Side-chain swaps in an antibody Fv against a Streptomycetaceae carrier domain-containing protein

The starting design was an antibody Fv modelled against a largely helical, acidic face of a carrier domain-containing protein from Streptomycetaceae. Structures and outcomes alike were computed, with nothing measured in a laboratory.

Target: MFVPYLSDLLEKSYKVPAPIDPDKSFQELEVDSLSLAELGAHLEDELDVTIDEEELTPATTVTALAGLLEARGAVLTA

Starting design: VH: QVQLQQSGPRLVRPSQTLSLTCAISGDSITNSDLYWSWIRQSPSRGLEWLGRTHYDGSWSNEYAVSVKSRITVNPDTSRNQFTLQLNSVTPEDTALYYCARGMVKSRSLLFDYWGQGTLVTVSS VL: QSALTQPASVSGSPGQSITISCTGTSSDVGILSGVTWYQQHPDKAPKVLLYYKNKRASGVSSRFSGSKSGNTASLTISGLQAEDQADYHCSSLISNYQYVFGGGTKLTVL

Computed backbone of the complex, before any changes:
């Protein structure tokens, strides 16, 4: 499950205060458009997946993004 | 109709502070969709992003690692402008300095409007 | 040491196609997803050509196209014209809110 991974990343690298409600949209979490662009690029490179621009928008939630990453076969490497 | 107008001295002595101002017309510095940056260009290093300021309910600033210890970018809401201050300059800071408007489009940060450029020479 | 490496110069004759490369290092998260290309004529500020994968800025000719393969993004100019003679810069947003430009490529039209 990618929800803990994304929540930790948002808190530590994107300054989103914990606890992070994974069912809030990125807009509701106050993640600005530049942070969202960097997040998308980071995930594609780190996890070697493709995330289309319409799949990661201000309306997207952490839960939805986590599900997308799992569907695309992303793997966390410790 | 968006225009960025730069001003500031063109000659600065080593160890002093380089200060430039970018006045914005046709947009607001508090527009939360926009990012206000300083970028410089030199023959030896090409284009270098230096830093930015952004308003989204509060001000946030980010600076390039290479200059982070010496740089400040200050917004001025009342004058709709932002400034660059680069401390402790050396001749290696000689460059053509631009201010630029940034926007995010399709996960890219685009600089679509630029000031006229200010060639700053750092020399004794 | 730029996070993005470009050739210093390329050349071509009118009517030909040319390609300018932009290669990220393995330490640069996200470079290829967010690559933006700028054109800069002498004594002018850079102008956006392409962003994201292959999206063209408003008013940019369809002769300009972008692609990527692995850790390399490419700008292709087809039907080369004299007015294409300029400097070309790739750029990307990278980790820790940093923004970087490639070293730039001077295109000469012979």
């Amino acid at each position: 499950m990618f929800v803990p991974y994304l929540s930790d990343l948002l808190e530590k690298s994107y300054k989103v205060p914990a606890p992070i409600d994974p069912d809030k949209s990125f807009q509701e979490l106050e993640v600005d458009s530049l942070s969202l662009a960097e997040l998308g690029a980071h995930l594609e490179d780190e996890l070697d997946v493709t995330i289309d621009e319409e799949e990661l928008t201000p309306a997207t939630t952490v839960t939805a993004l986590a599900g997308l990453l799992e569907a695309r076969g992303a793997v966390l490497t410790a | 109709q968006v225009q960025l107008q730069q001003s500031g001295p063109r000659l600065v002595r080593p160890s002093q502070t380089l200060s430039l101002t970018c006045a914005i017309s046709g947009d607001s510095i508090t527009n939360s969709d926009l990012y206000w940056s300083w970028i410089r260009q030199s023959p030896s290093r090409g284009l270098e992003w230096l830093g930015r300021t952004h308003y989204d309910g509060s001000w946030s600033n980010e600076y390039a690692v290479s200059v982070k210890s010496r740089i400040t970018v200050n917004p001025d809401t009342s004058r709709n402008q932002f400034t660059l201050q680069l401390n402790s300059v050396t001749p290696e800071d000689t460059a053509l300095y631009y201010c630029a408007r940034g926007m995010v489009k399709s996960r890219s940060l685009l600089f679509d409007y630029w000031g006229q450029g200010t060639l700053v020479t750092v020399s004794s | 040491q730029s996070a993005l490496t470009q050739p210093a110069s390329v050349s071509g004759s009118p009517g030909q196609s040319i390609t300018i490369s932009c290669t990220g290092t393995s330490s640069d998260v996200g470079i290829l997803s967010g690559v933006t290309w700028y054109q800069q004529h002498p004594d002018k500020a850079p102008k956006v050509l392409l962003y994201y994968k292959n999206k063209r800025a408003s008013g940019v000719s369809s002769r300009f196209s972008g692609s990527k393969s692995g850790n390399t993004a490419s700008l292709t100019i087809s039907g080369l014209q004299a007015e294409d003679q300029a400097d070309y810069h790739c750029s990307s947003l990278i980790s820790n809110y940093q923004y970087v430009f490639g070293g730039g490529t001077k295109l000469t039209v012979l």

Residues were numbered sequentially along each chain, without an antibody scheme; those marked heavy or light belonged to the binder. Heavy Tyr35, Arg52, Val104 and Leu109 gathered with light Leu93 around target Leu34. In CDR-H3, heavy Arg107 paired with target Glu44, and heavy Ser106 hydrogen-bonded to target Glu53. CDR-L1 lay along target Ala41, Glu44 and Asp45, while light Tyr97 reached target Tyr14 and Ser35. Each round was compared with the parent sequence, meaning the best design up to that point.

1. Heavy Tyr35Arg left predicted affinity about the same, and the parent sequence stood. The CDR-H1 tyrosine had hydrogen-bonded to target Ser33 and the backbone of target Leu34. Arginine kept the first bond and still rested against the leucine, although heavy Arg52 lost its contact there. The backbone bond seemed dispensable.

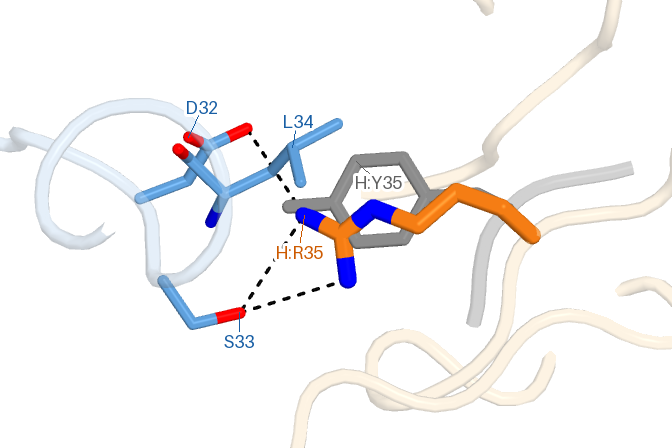
Heavy Tyr35Arg, with the old side chain gray, the new one orange, and target Asp32, Ser33 and Leu34 blue. The close-ups each come from a single predicted structure, whose polar contacts are dashed; the text follows the consensus of the predictions, so the two can differ.

2. Heavy Arg107Phe increased predicted affinity and entered the parent sequence. Arginine had formed a salt bridge with target Glu44 and bonded to the backbone of target Ile51 and Asp52. Phenylalanine instead settled among target Ala37, Gly40, Ala41, Glu44, Ile51, Glu53 and Leu56, and light Tyr52 came against target Glu44. Small helix residues leave room for a ring, and filling this hollow was probably worth more than the lost polar bonds.

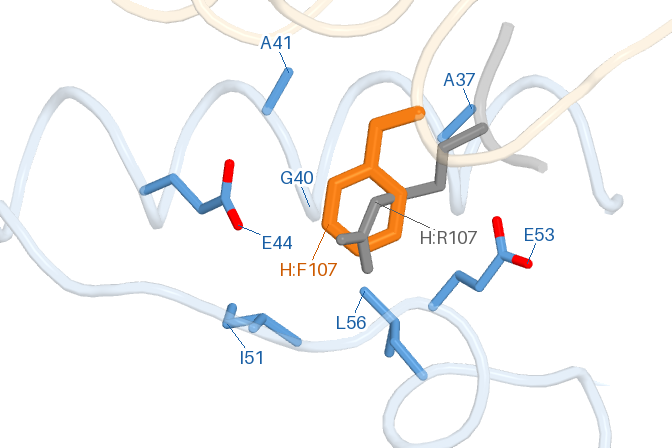
Heavy Arg107Phe among target Ala37, Gly40, Ala41, Glu44, Ile51 and Leu56.

3. Light Val29Asp made little difference to predicted affinity and was not kept. The CDR-L1 valine had only grazed target His42 and Asp45, and aspartate found no lasting partner. Light Ile31 gained contact with target Ala41, without evident benefit.

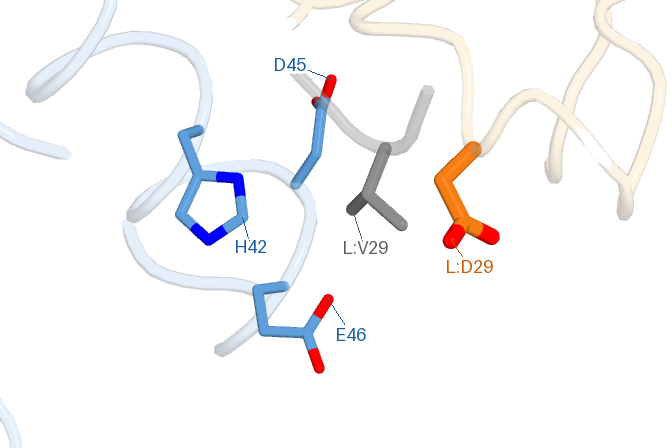
Light Val29Asp with target His42, Asp45 and Glu46.

4. With heavy Phe107Ile, predicted affinity decreased sharply, so phenylalanine stayed. The variant could not be placed reliably on the target, leaving its contacts unknown. Hydrophobicity alone was apparently insufficient, perhaps because a branched side chain could not lie where the flat ring had.

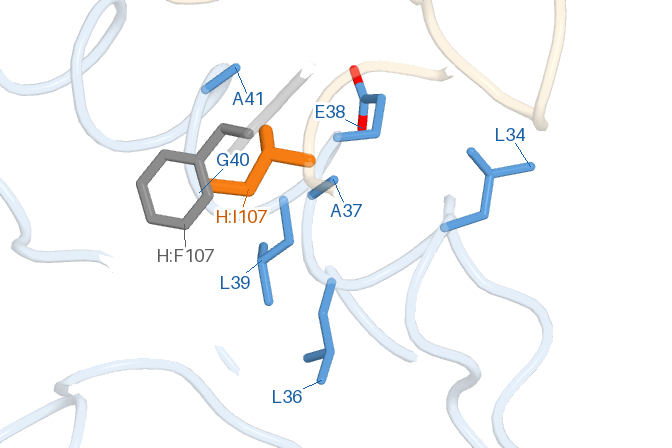
Heavy Phe107Ile laid onto the earlier design's pose, with target Ala37, Gly40, Ala41 and their neighbors.

5. Heavy Phe107Gly also brought a large decrease in predicted affinity and was discarded. Again no dependable pose emerged. Glycine offered no side chain to replace the ring between target Gly40 and Ile51, and it may also have loosened CDR-H3.

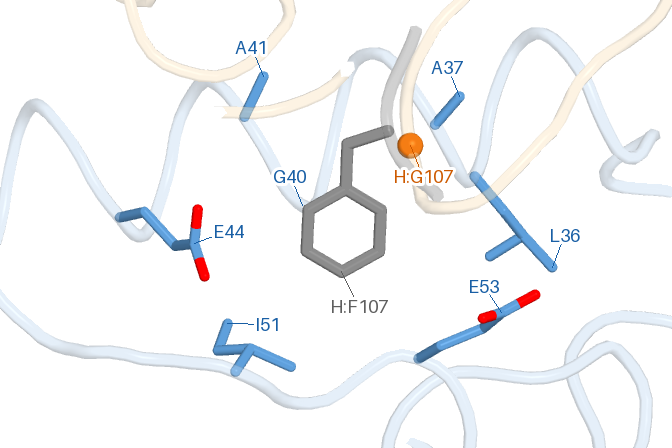
Heavy Phe107Gly with target Ala37, Gly40, Glu44 and Ile51.

6. Heavy Val104Asn and light Gly30Glu together decreased predicted affinity, and neither was kept. In CDR-H3, asparagine retained valine's contact with target Leu34 and added a bond to the backbone of target Ser33. In CDR-L1, where glycine had made scant contact, glutamate leaned on target His42 but approached the like charge of target Asp45. Light Lys55 also lost its salt bridge to target Glu53. Repulsion or a polar group beside the leucine could have been responsible; the pairing did not separate them.

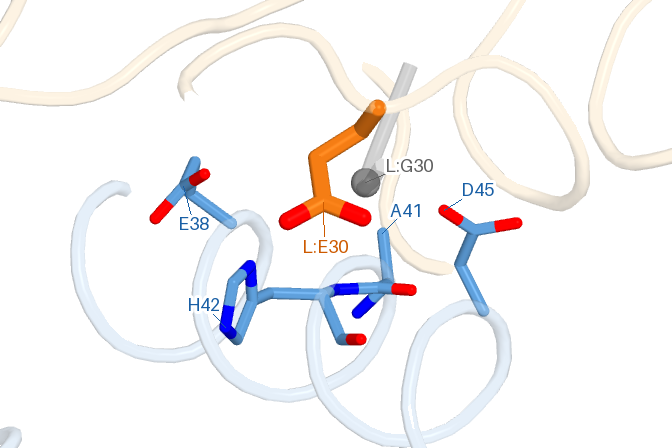
Light Gly30Glu with target Glu38, Ala41, His42 and Asp45.

7. Predicted affinity held steady with heavy Ser106Gly, which was not adopted. The serine hydroxyl's bond to target Glu53 disappeared, but the backbone bond survived, and light Tyr97 gained a bond to target Ser35. The hydroxyl appeared to add little.

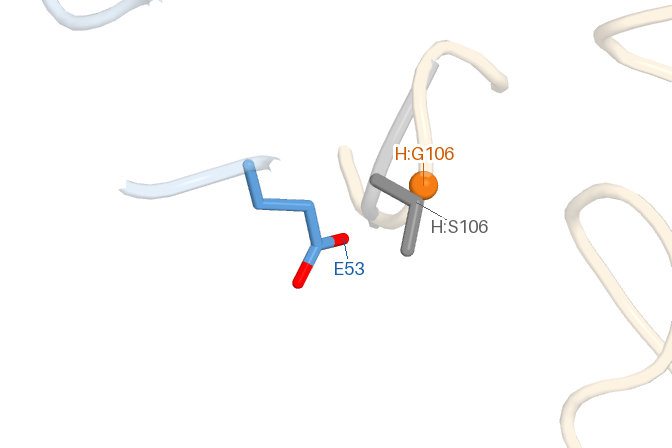
Heavy Ser106Gly beside target Glu53.

8. Heavy Phe107His roughly matched the parent sequence in predicted affinity and did not replace it. Histidine covered less of the hollow, lying against target Gly40 and Ala41, but hydrogen-bonded to the backbone of target Ile51. The bridge from light Lys55 to target Glu53 was lost. Set beside arginine, isoleucine and glycine, this result suggested that a flat aromatic ring was what mattered.

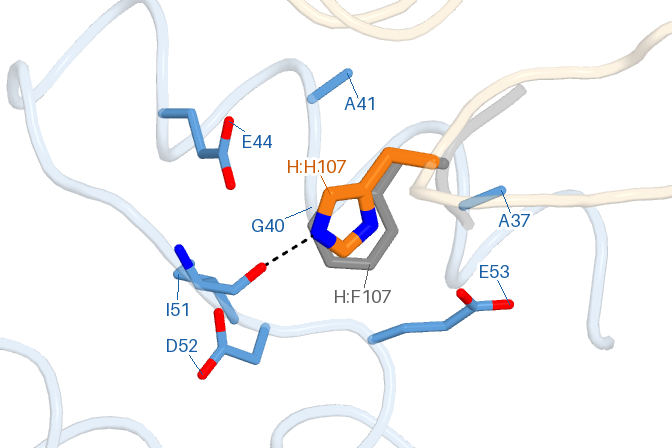
Heavy Phe107His with target Gly40, Ala41, Glu44 and Ile51.

9. Light Tyr97Glu had no clear effect on predicted affinity, and tyrosine remained. In the parent sequence of this round, the CDR-L3 tyrosine bonded to the backbone of target Tyr14 and rested on target Lys15. Glutamate merely brushed target Ser35 and Glu38, so those tyrosine contacts seemed to carry little weight.

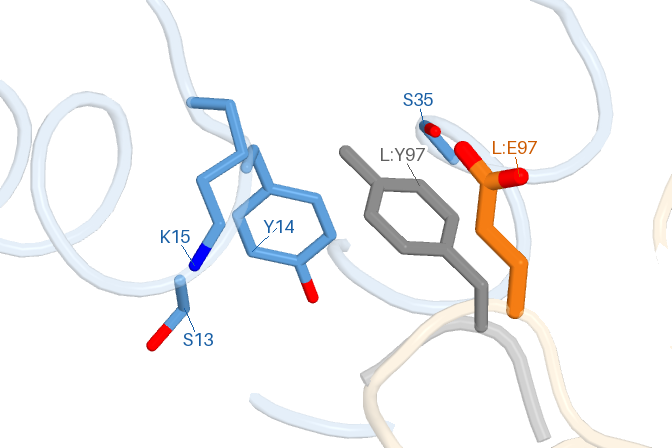
Light Tyr97Glu with target Tyr14, Lys15 and Ser35.

10. Combining light Ser33Tyr with light Ile94Phe decreased predicted affinity, and both were dropped. The CDR-L1 serine had fitted against target Ala41 and Glu44, bonding to target Asp45 through both backbone and side chain. Tyrosine lay against the two acids without those bonds. Light position 94 hardly reached target Glu38 before or after. The lost bonds offered the likelier explanation, though neither swap was tested alone.

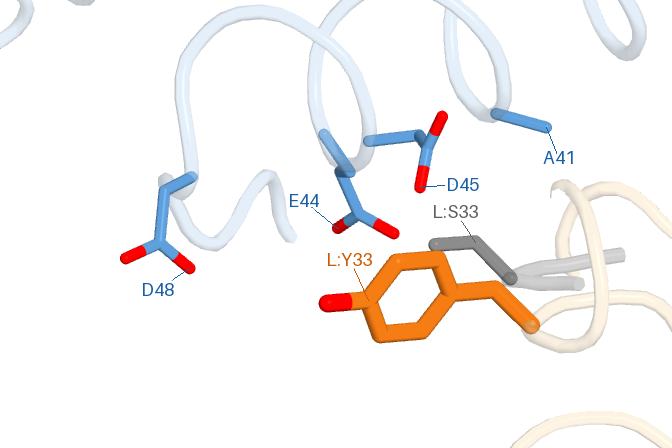
Light Ser33Tyr with target Ala41, Glu44 and Asp45.

11. Predicted affinity increased with heavy Val104Ile, which was carried forward. Valine had contacted target Leu34, and the longer isoleucine covered target Ser33 as well. The added packing apparently outweighed the loss of two polar links, from heavy Tyr35 to target Ser33 and from light Lys55 to target Glu53.

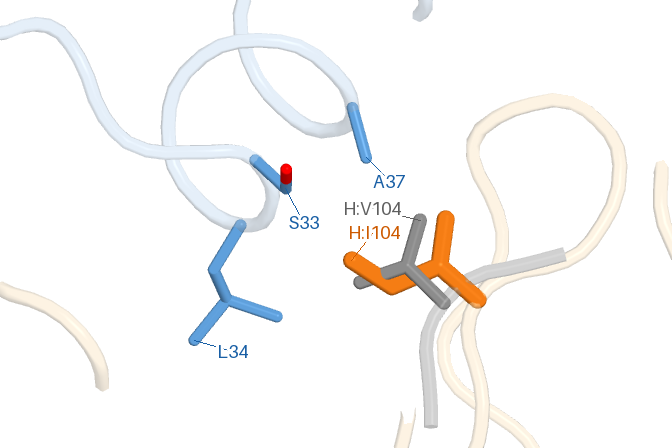
Heavy Val104Ile with target Ser33, Leu34 and Ala37.

12. Heavy Arg52Leu and light Ile31Arg jointly increased predicted affinity, and both joined the parent sequence. In CDR-H2, leucine kept only a faint version of arginine's contact with target Leu34. In CDR-L1, isoleucine had skimmed target Asp45, whereas arginine stretched across target Ala41, forming a salt bridge with target Glu38 and a hydrogen bond with target His42. Heavy Ile104 also reached target Ala37, and light Tyr97 bonded to target Asp32. The new arginine plausibly suited the acidic helix, but the gain could be assigned only to the pair.

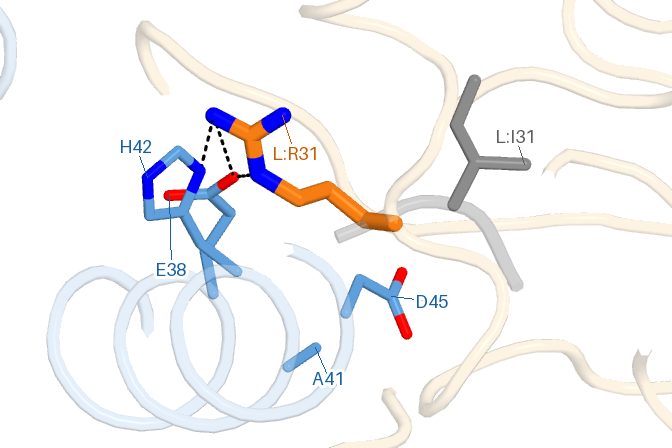
Light Ile31Arg with target Glu38, Ala41, His42 and Asp45.

13. Heavy Leu52His left predicted affinity essentially unchanged, so leucine was retained. Both side chains sat at the fringe of target Leu34, which probably explained the tolerance. A new bond from light Tyr52 to the backbone of target Ile51 brought no visible advantage.

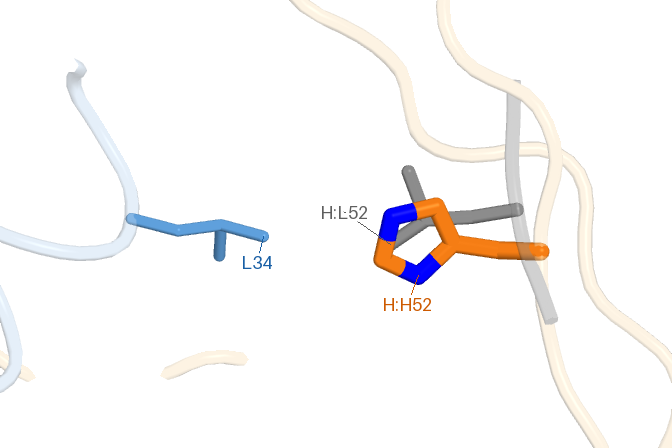
Heavy Leu52His near target Leu34.

14. A decrease in predicted affinity followed light Leu32Pro with light Tyr97Lys, and the pair was set aside. Proline lay against target Ala41, His42 and Asp45 but, lacking an amide hydrogen, did not keep leucine's backbone bond to that aspartate. Lysine traded tyrosine's hydrogen bonds with target Asp32 and Ser35 for a salt bridge to the former. Light Arg31 also parted from target His42, and heavy Leu109 from target Leu34. Either swap could have caused the decline.

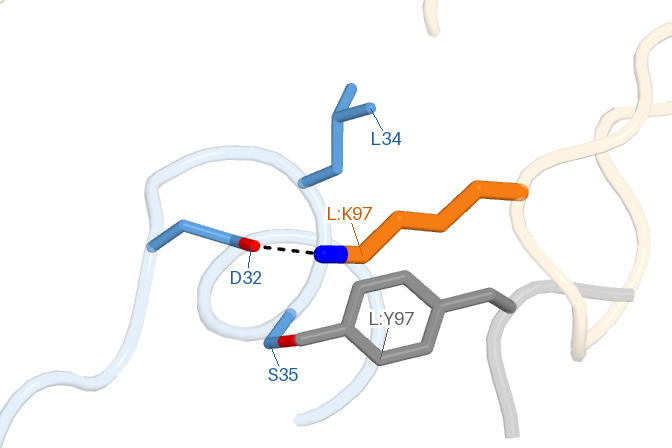
Light Tyr97Lys with target Asp32, Leu34 and Ser35.

15. Light Gly30Arg decreased predicted affinity and was not kept. Glycine had scarcely met target Asp45, while arginine gained a hydrogen bond to target His42 and a salt bridge to target Glu46. These contacts did not explain the result. Since the variant with glutamate here also fared worse, the loop may have needed glycine's small size or backbone freedom.

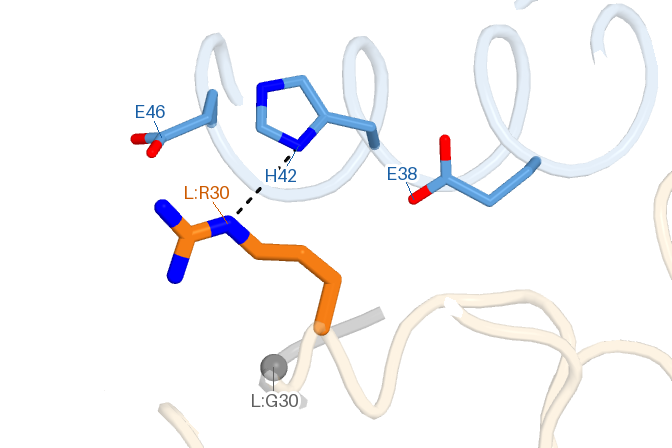
Light Gly30Arg with target Glu38, His42 and Glu46.

16. When heavy Ile104Gln was paired with light Tyr97Arg, predicted affinity decreased and the parent sequence stood. Glutamine held on to target Ala37 but gave up isoleucine's packing against target Ser33 and Leu34. Arginine lost tyrosine's bonds to target Asp32 and Ser35 and its contact with target Leu34. Both swaps thinned the same patch, so their shares of the loss remained uncertain.

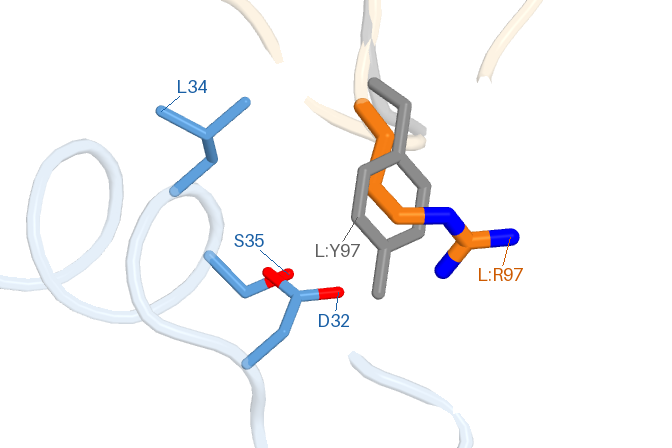
Light Tyr97Arg with target Asp32, Leu34 and Ser35.

The best design overall was that of round 12, carrying heavy Arg52Leu, Val104Ile and Arg107Phe with light Ile31Arg. Its predicted affinity was far above that of the start, and its interface was modelled with confidence.

Final design: VH: QVQLQQSGPRLVRPSQTLSLTCAISGDSITNSDLYWSWIRQSPSRGLEWLGLTHYDGSWSNEYAVSVKSRITVNPDTSRNQFTLQLNSVTPEDTALYYCARGMIKSFSLLFDYWGQGTLVTVSS VL: QSALTQPASVSGSPGQSITISCTGTSSDVGRLSGVTWYQQHPDKAPKVLLYYKNKRASGVSSRFSGSKSGNTASLTISGLQAEDQADYHCSSLISNYQYVFGGGTKLTVL

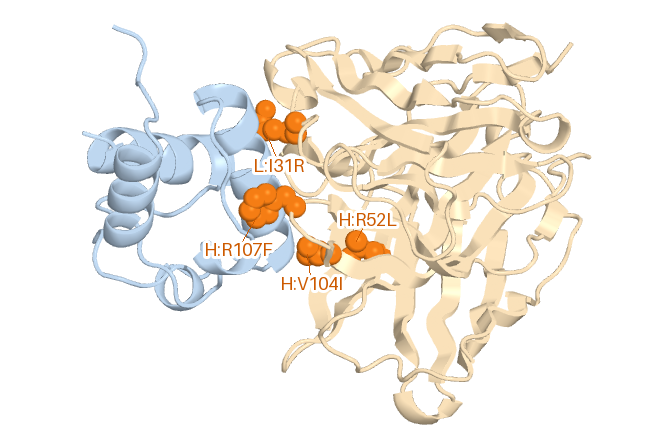
The whole final complex, with the target pale blue, the binder pale orange and the side chains that differ from the start as orange spheres.

Above all, the predictions favored an aromatic ring at heavy 107, phenylalanine or about equally histidine, in the hollow by target Gly40 and Ile51. They favored isoleucine at heavy 104, enclosing target Leu34 together with heavy Tyr35 and Leu109 and light Leu93 and Tyr97. Along the acidic helix, the favored design set light Arg31 against target Glu38, a swap tested only alongside heavy Leu52. It also held target Glu44 with light Tyr52 and Lys53, and target Asp45 with light Ser33, Lys68 and the light Leu32 backbone.

The predictions weighed strongly against isoleucine or glycine at heavy 107, and plainly against arginine in place of light Gly30. On the weaker evidence of paired swaps, they also disfavored polar amides at heavy 104, glutamate at light 30, proline at light 32, bulky rings at light 33 and 94, and positive charges at light 97. Although this face of the target was acidic, a new salt bridge did not reliably increase predicted affinity; the predictions favored side chains that also fitted the local shape.